# Single-residue changes in a nanobody modelled against a NinX family phage protein

The target was a NinX family phage protein from Enterobacterales, possibly a single domain of it.

Target sequence: MSKISNLVGNRLDWAVAIAIGEKNPQISFGGGVCVVSHGHTQHRFLPSEEWSHGGPLIERFKVDFSSNHENGYEARCDDGQATGWQSGPTPLIAICRAVVAAKLGETVEMSDGFRDAQEEAKP

Starting nanobody, numbered sequentially like the target: QVQLVESGGGLVQPGGSLRLSCAASGFTISSRRMSWVRQAPGEGFEWVSSITRGGFTDDGDSAKGRFTTSRDDAKNTLYLQMSNLQPEDTGVYYCATYDYDHPDDTPDSWGQGTQVTVSS

The predicted pose of the binder on its target:
């Protein structure tokens, strides 16, 4: 189990994918990035560092966020009154942590969802 | 013409340390997520660690607590500091970059790799 407040990078991106209902998100073997499936295709999913991936969460989960010069940024989901504000060093990290906290709670069991992507011959 | 060149591999005894380097050219290393991946003999590729554009690192379970990924933006170079190496860490280590907008999970560019051998 990992505390939400410690999640960044691939683990946070994976946790967001689980929280929003993706069935089997994985860490790709070659790029070390989270991938999710939509129908027949896979897509890279990096909501904690790419605004085009993480920004839509704000509207979908009615996320509030604000800056705090001492702690970076804070965010919460509209329906997450009991979880309170989640903090992060960037807006997207705070937003992602807020969505995860609202859906999964303050801790998450992580998995090793990588290594099943096709490997390439070495260069 | 993106290039990634790994170096710093070698033969070490169990418990030893190595520092791998990945020199990048043709792009600015801080503009993309960078990763270390490895391939043990006869096995597939395994994610070792990644560093985000903002400098935050995340490690695969096998690396956690023993390896540290960092970068020097002025030198356009990615590093992997490995400590307490064990025989199961043996393999070829690649540094890789990943464009966020590509549709597949294959890295956009790899180096040729650097061999790490941990043998008693």
């Amino acid at each position: 189990m990992s505390k939400i407040s410690n999640l960044v990078g691939n683990r946070l991106d994976w946790a967001v994918a689980i929280a929003i209902g993706e069935k089997n998100p994985q860490i790709s073997f070659g790029g070390g990035v989270c991938v999710v499936s939509h129908g027949h295709t896979q897509h890279r999913f990096l909501p904690s560092e790419e605004w085009s991936h993480g920004g839509p969460l704000i509207e979908r989960f009615k996320v509030d966020f604000s800056s705090n010069h001492e702690n970076g940024y804070e965010a919460r989901c509209d329906d997450g009154q009991a979880t309170g504000w989640q903090s992060g060093p960037t807006p997207l990290i705070a937003i992602c942590r807020a969505v995860v906290a609202a859906k999964l709670g303050e801790t998450v069991e992580m998995s090793d969802g990588f290594r099943d992507a096709q490997e390439e011959a070495k260069p | 013409q993106v290039q990634l060149v790994e170096s710093g591999g070698g033969l070490v005894q169990p418990g030893g340390s190595l520092r791998l380097s990945c020199a990048a050219s043709g792009f600015t290393i801080s503009s993309r997520r960078m990763s270390w991946v490895r391939q043990a003999p006869g096995e597939g590729f395994e994610w070792v660690s990644s560093i985000t554009r903002g400098g935050f690192t995340d490690d695969g379970d096998s690396a956690k607590g023993r390896f540290t990924t960092s970068r020097d933006d002025a030198k356009n170079t990615l590093y992997l500091q490995m400590s307490n190496l064990q025989p199961e860490d043996t393999g070829v280590y690649y540094c890789a970059t990943y464009d966020y907008d590509h549709p597949d999970d294959t890295p956009d560019s790899w180096g040729q790799g650097t061999q790490v051998t941990v043998s008693s």

All structures and binding outcomes described here were computed from models of the complex, and none was measured.

## CDR3 positions 107 and 98

The first variant, P107R in CDR3, ranked higher than the starting design. Neither the proline nor the arginine made a steady contact with the target, so direct contacts did not explain the gain. Elsewhere, binder W47 gained packing on target F29, binder A96 packed on target G30, and binder D108 formed a hydrogen bond to target S28. A few contacts were lost, including the hydrogen bond from binder Y100 to target E49. Removing the proline may have let the loop settle differently. This variant became the working design.

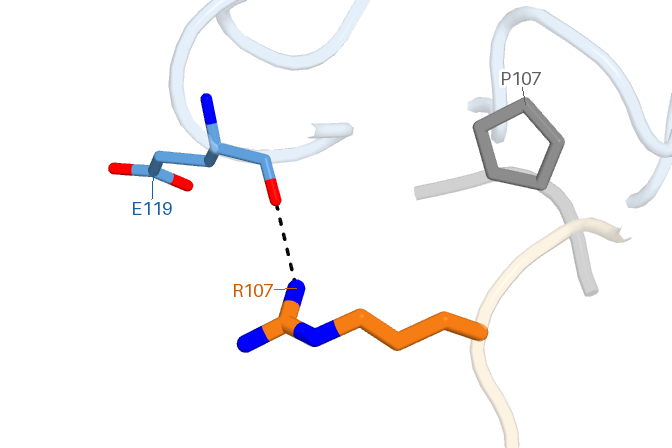
P107R near target E119, with the old binder laid onto the new pose, the old side chain in gray, the new one in orange and target residues in blue. Each close-up shows one of several predicted models, with close polar atoms joined by dashes; only those that persist from model to model count as bonds in the text.

Y98D, also in CDR3, was expected to be a stronger binder than the working design. The tyrosine had packed against target G31, V33 and R44. The aspartate kept those contacts and added a salt bridge to R44, suggesting that a carboxylate suited the neighborhood of this positive side chain better than an aromatic ring did. The change was carried forward alongside P107R.

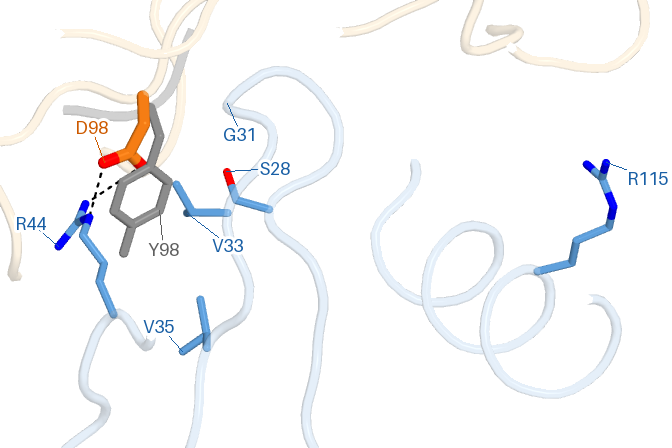
Y98D with target S28, G31, V33, V35, R44 and R115.

## CDR2 and CDR1 along the target loops

D58Y in CDR2 produced a far poorer predicted binder. The aspartate had packed on target R11 and formed a salt bridge with it. The tyrosine instead lay against target G9 and N10 and hydrogen-bonded to target E49, while binder R53 lost its backbone hydrogen bond and packing with E49. Binder D61 picked up a salt bridge to R11, but the ring had probably cost too much by removing the original charge pair and disturbing a neighbor. D58 was retained.

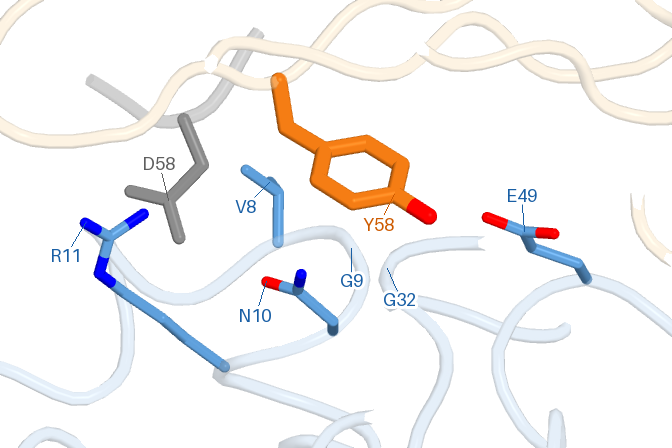
D58Y with target V8, G9, N10, R11, G32 and E49.

The CDR1 change S35R was inferior by the score and was not kept. The serine had made only slight contact with the target's glycine run, G30 to G32. The arginine packed along that run and hydrogen-bonded to the backbone of target F29 and G30, but binder V37 and W47 lost their packing on F29. Glycines let a partner come very close to the backbone, and a long side chain may have been hard to accommodate there despite its extra contacts.

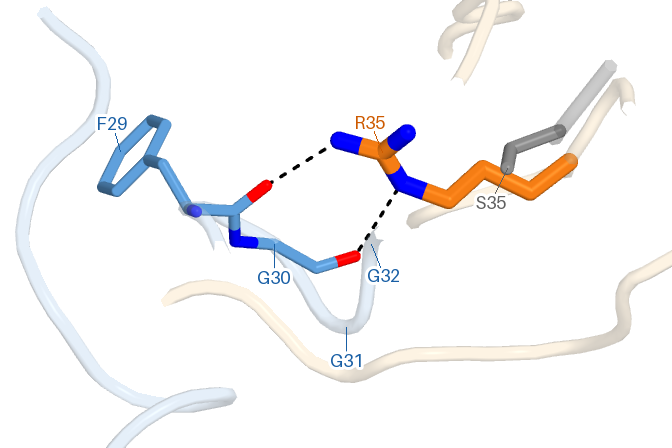
S35R with target F29, G30, G31 and G32.

R53E in CDR2 ranked far lower than the working design. The arginine had formed salt bridges with target E49 and E50, packed on E49 and bonded to it through the binder backbone. The glutamate made no steady contact, the pose shifted, and binder R33 lost its salt bridge to target D13. The likely cause was the loss of a positive anchor at this acidic pair, perhaps compounded by repulsion. The change was discarded.

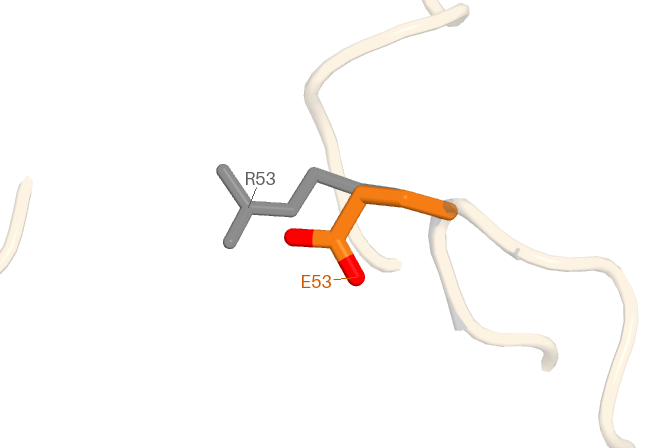
R53E with the old binder laid onto the new pose and no target residue close enough to be drawn.

## CDR3 position 100 and CDR1 position 33

Y100W in CDR3 left the ranking essentially unchanged. The tyrosine had packed only on target R44, whereas the larger tryptophan also reached target V35, Q42 and H43. Binder D98 lost its packing on R44, which may have offset the wider coverage. The working design kept its tyrosine.

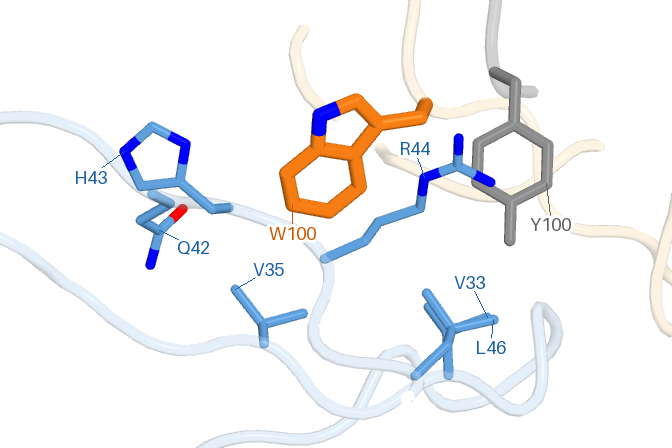
Y100W with target V33, V35, Q42, H43, R44 and L46.

R33I in CDR1 was expected to hurt severely and was not adopted. The arginine had formed salt bridges with target D13 and E49, hydrogen-bonded to target S48 and the backbone of target G32, and packed on target G9 and L46. The isoleucine only packed on G32 and E49. A short hydrocarbon side chain can neither balance acidic groups nor donate hydrogen bonds, which probably accounted for the size of the drop.

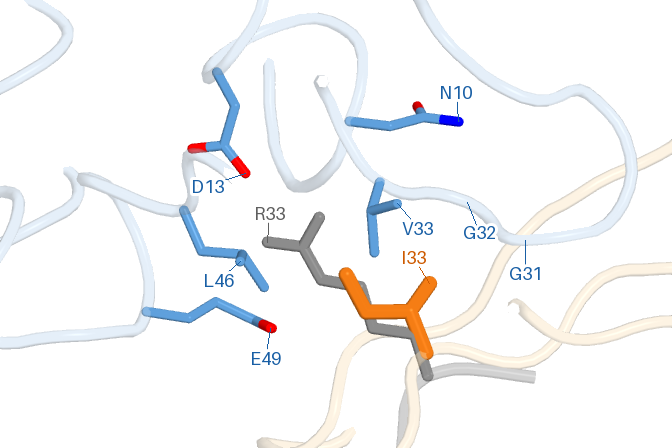
R33I with target N10, D13, G31, G32, V33, L46 and E49.

At the same position, R33Y was also expected to be a weaker binder than the working design, though by a smaller margin. The tyrosine packed on target G9, N10, G32, L46 and E49 and hydrogen-bonded to target D13 and S48, but it could form no salt bridge. Together, the two variants suggested that reach and hydrogen bonding supplied part of the arginine's value and that its positive charge supplied more on top. R33 stayed.

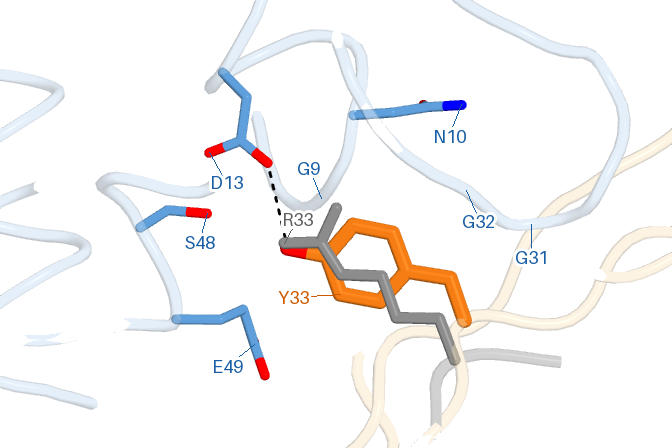
R33Y with target G9, N10, D13, G31, G32, S48 and E49.

## CDR3 at the target strands

T106I in CDR3 was superior by the score. The threonine had only grazed target R44. The isoleucine packed across target V33, V35, Q42, H43 and R44, and its backbone hydrogen-bonded to target Q42 and R115. The two valines and the nonpolar portions of the neighboring side chains plausibly offered a good seat for a branched hydrophobic residue.

Other contacts adjusted as well. Binder R33 gained a hydrogen bond to target N10, binder S35 gained one to the backbone of target G31, and binder V37 moved its packing from target F29 to G30. The working design now carried P107R, Y98D and T106I.

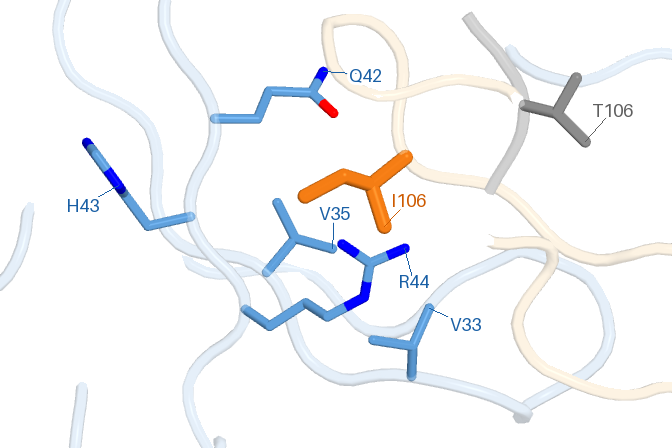
T106I with target V33, V35, Q42, H43 and R44, the old binder laid onto the new pose.

## The CDR2 loop

R53P was expected to be a much weaker binder and was set aside. The proline made no steady contact, so the salt bridges to target E49 and E50 and the backbone hydrogen bond to E49 all disappeared, and the pose shifted. Proline lacks a backbone NH and may also have distorted the loop. Because a neutral and an acidic replacement both fared so poorly, losing the arginine appeared to be the common cause.

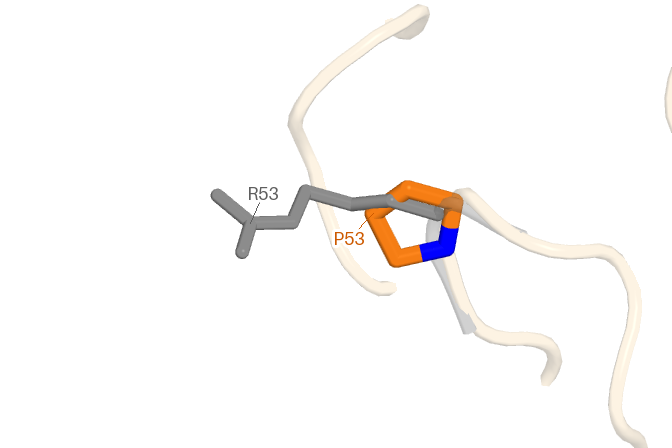
R53P with the old binder laid onto the new pose and no target residue near enough to show.

F56I ranked lower than the working design, which kept its phenylalanine. The ring had covered a largely nonpolar patch formed by target V8, P89, T90 and I93, while the isoleucine reached only V8 and P89. Hydrophobic character alone therefore seemed insufficient without the breadth of the ring. The contacts that binder R33, S35 and V37 had gained with T106I were also lost.

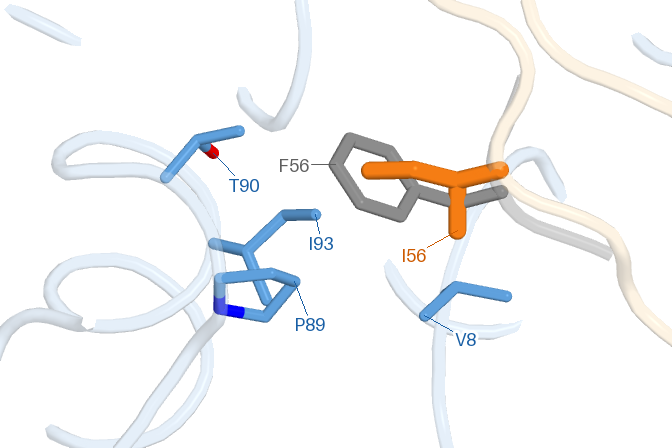
F56I with target V8, P89, T90 and I93.

D58W gave a poorer predicted binder and was dropped. The aspartate had packed on target V8 and R11 and formed a salt bridge with R11. The tryptophan kept that packing, extended it to target G9, N10 and G32, and hydrogen-bonded to N10, but gave up the salt bridge. As with the earlier tyrosine, added aromatic surface apparently could not substitute for a negative charge facing R11.

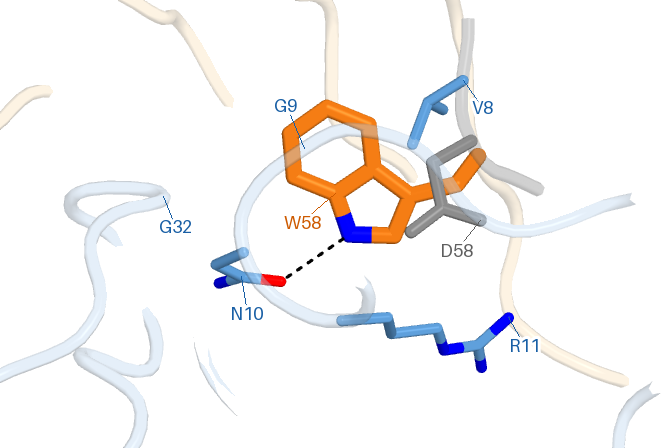
D58W with target V8, G9, N10, R11 and G32.

## CDR3 and the neighboring CDR1 and CDR2 contacts

I106D in CDR3 was expected to hurt. The aspartate made no steady contact, losing both the isoleucine's packing on the target surface from V33 to R44 and its backbone hydrogen bonds to target Q42 and R115. Although target R44 was nearby, no salt bridge formed. With threonine and aspartate both ranking below isoleucine, this position appeared to reward nonpolar bulk, and I106 was retained.

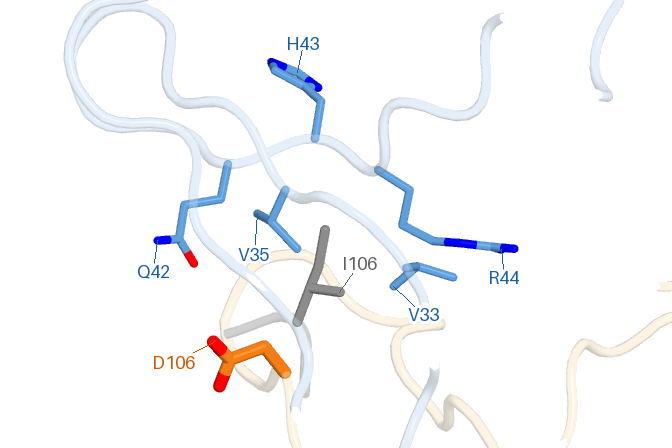
I106D with target V33, V35, Q42, H43 and R44.

By the score, S35N in CDR1 was inferior to the working design. The serine had by now hydrogen-bonded to the backbone of both target G30 and G31, whereas the asparagine bonded only to G31 and packed against it. Binder S50 lost its own hydrogen bond to G31, and binder G54 lost its bond to target E49. As with arginine, the larger side chain may have crowded the glycine run, and the serine stayed.

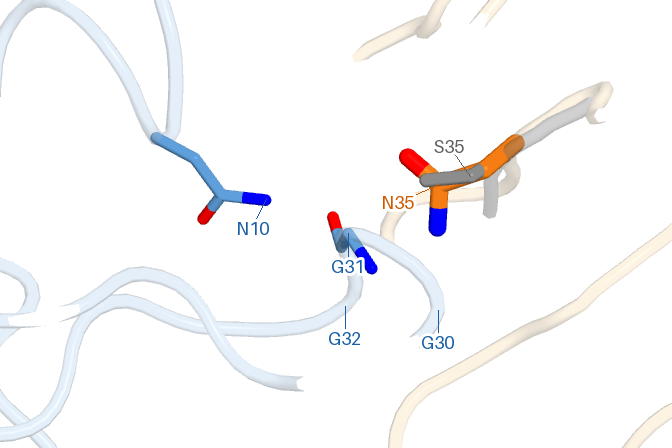
S35N with target N10, G30, G31 and G32.

D105E in CDR3 ranked lower and was not carried forward. The aspartate had only brushed target Q42, and the glutamate only brushed target R44, so their own contacts explained little. However, the adjacent binder I106 lost its packing on target V33 and its backbone hydrogen bond to target R115, and binder Y94 lost its packing on target K122. The longer side chain may have acted indirectly by unsettling the loop.

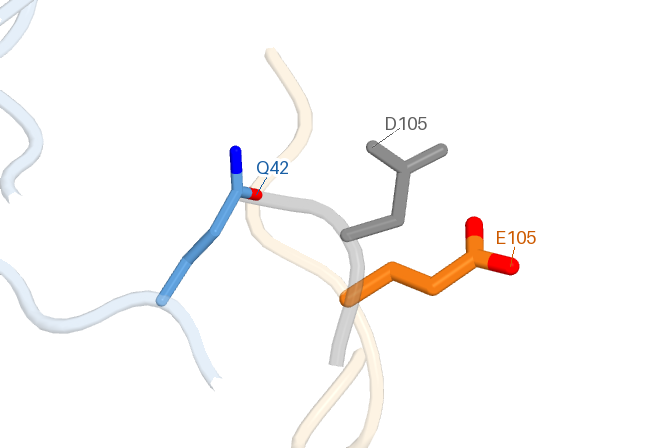
D105E with target Q42.

F56G in CDR2 was expected to be a weaker binder, and the working design was left as it was. Without a side chain, the position lost all steady contact with target V8, P89, T90 and I93. This agreed with the isoleucine result and supported the inference that covering the whole patch mattered.

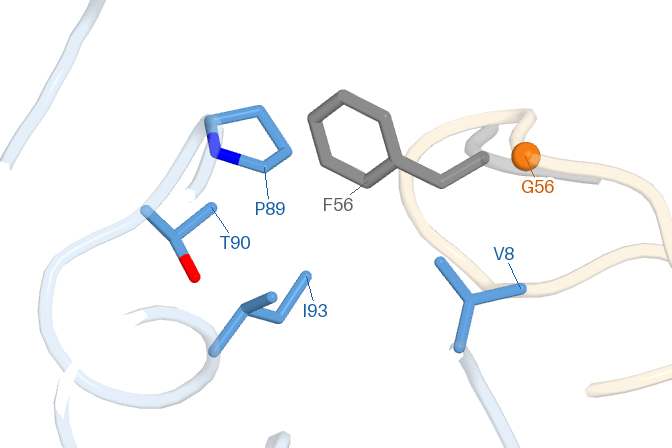
F56G with target V8, P89, T90 and I93.

D99L in CDR3 ranked about level with the working design and was not adopted. The aspartate had made only marginal contact with target R44, and the leucine made no steady contact. Exchanging a charged residue for a nonpolar one with so little effect suggested that this side chain contributed little to the interface.

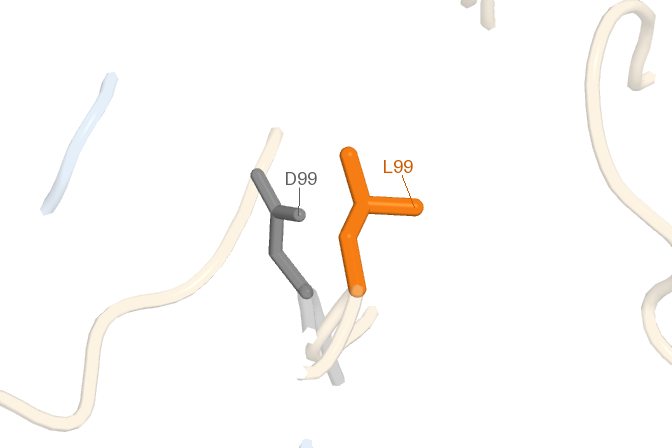
D99L with no target residue close enough to be drawn.

## The complete interface

The best design overall combined P107R, Y98D and T106I. It ranked far higher than the starting nanobody, and its interface was predicted with confidence.

Final sequence: QVQLVESGGGLVQPGGSLRLSCAASGFTISSRRMSWVRQAPGEGFEWVSSITRGGFTDDGDSAKGRFTTSRDDAKNTLYLQMSNLQPEDTGVYYCATDDYDHPDDIRDSWGQGTQVTVSS

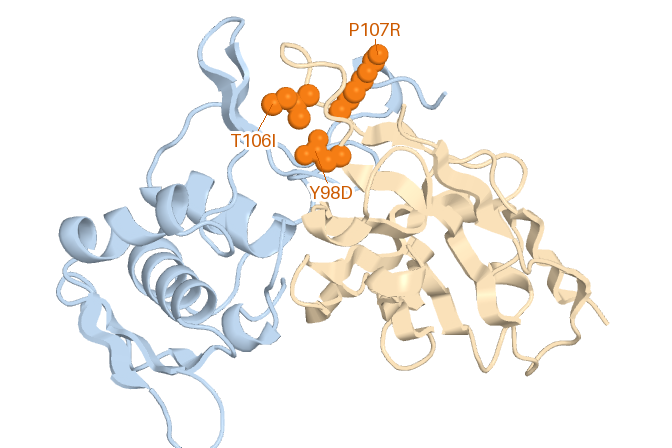
The final complex, with the target in pale blue, the binder in pale orange and the side chains that differ from the start as orange spheres.

The predictions favored a binder that matched the target's charges site by site. Arginine was preferred at binder position 33, between target D13 and E49, and at position 53, against target E49 and E50. Aspartate was preferred at position 58, facing target R11, and at position 98, facing target R44. The largest predicted losses all came from replacing R33, R53 or D58.

The models also favored a broad aromatic ring at binder position 56 over target V8, P89, T90 and I93, and a branched hydrophobic residue at position 106 against target V33, V35 and the Q42 to R44 strand. A small serine suited position 35, close to the backbone of the target's glycine run. Arginine outranked proline at position 107 without a steady contact of its own, while positions 99 and 100 tolerated the changes tried.

The predictions argued against trading salt bridges for aromatic bulk, enlarging position 35, shrinking position 56, making position 106 polar, or lengthening D105 beside it. Several variants touched more of the target and still ranked no higher, so the favored side chains were those whose charge and size fitted the site without displacing their neighbors' contacts.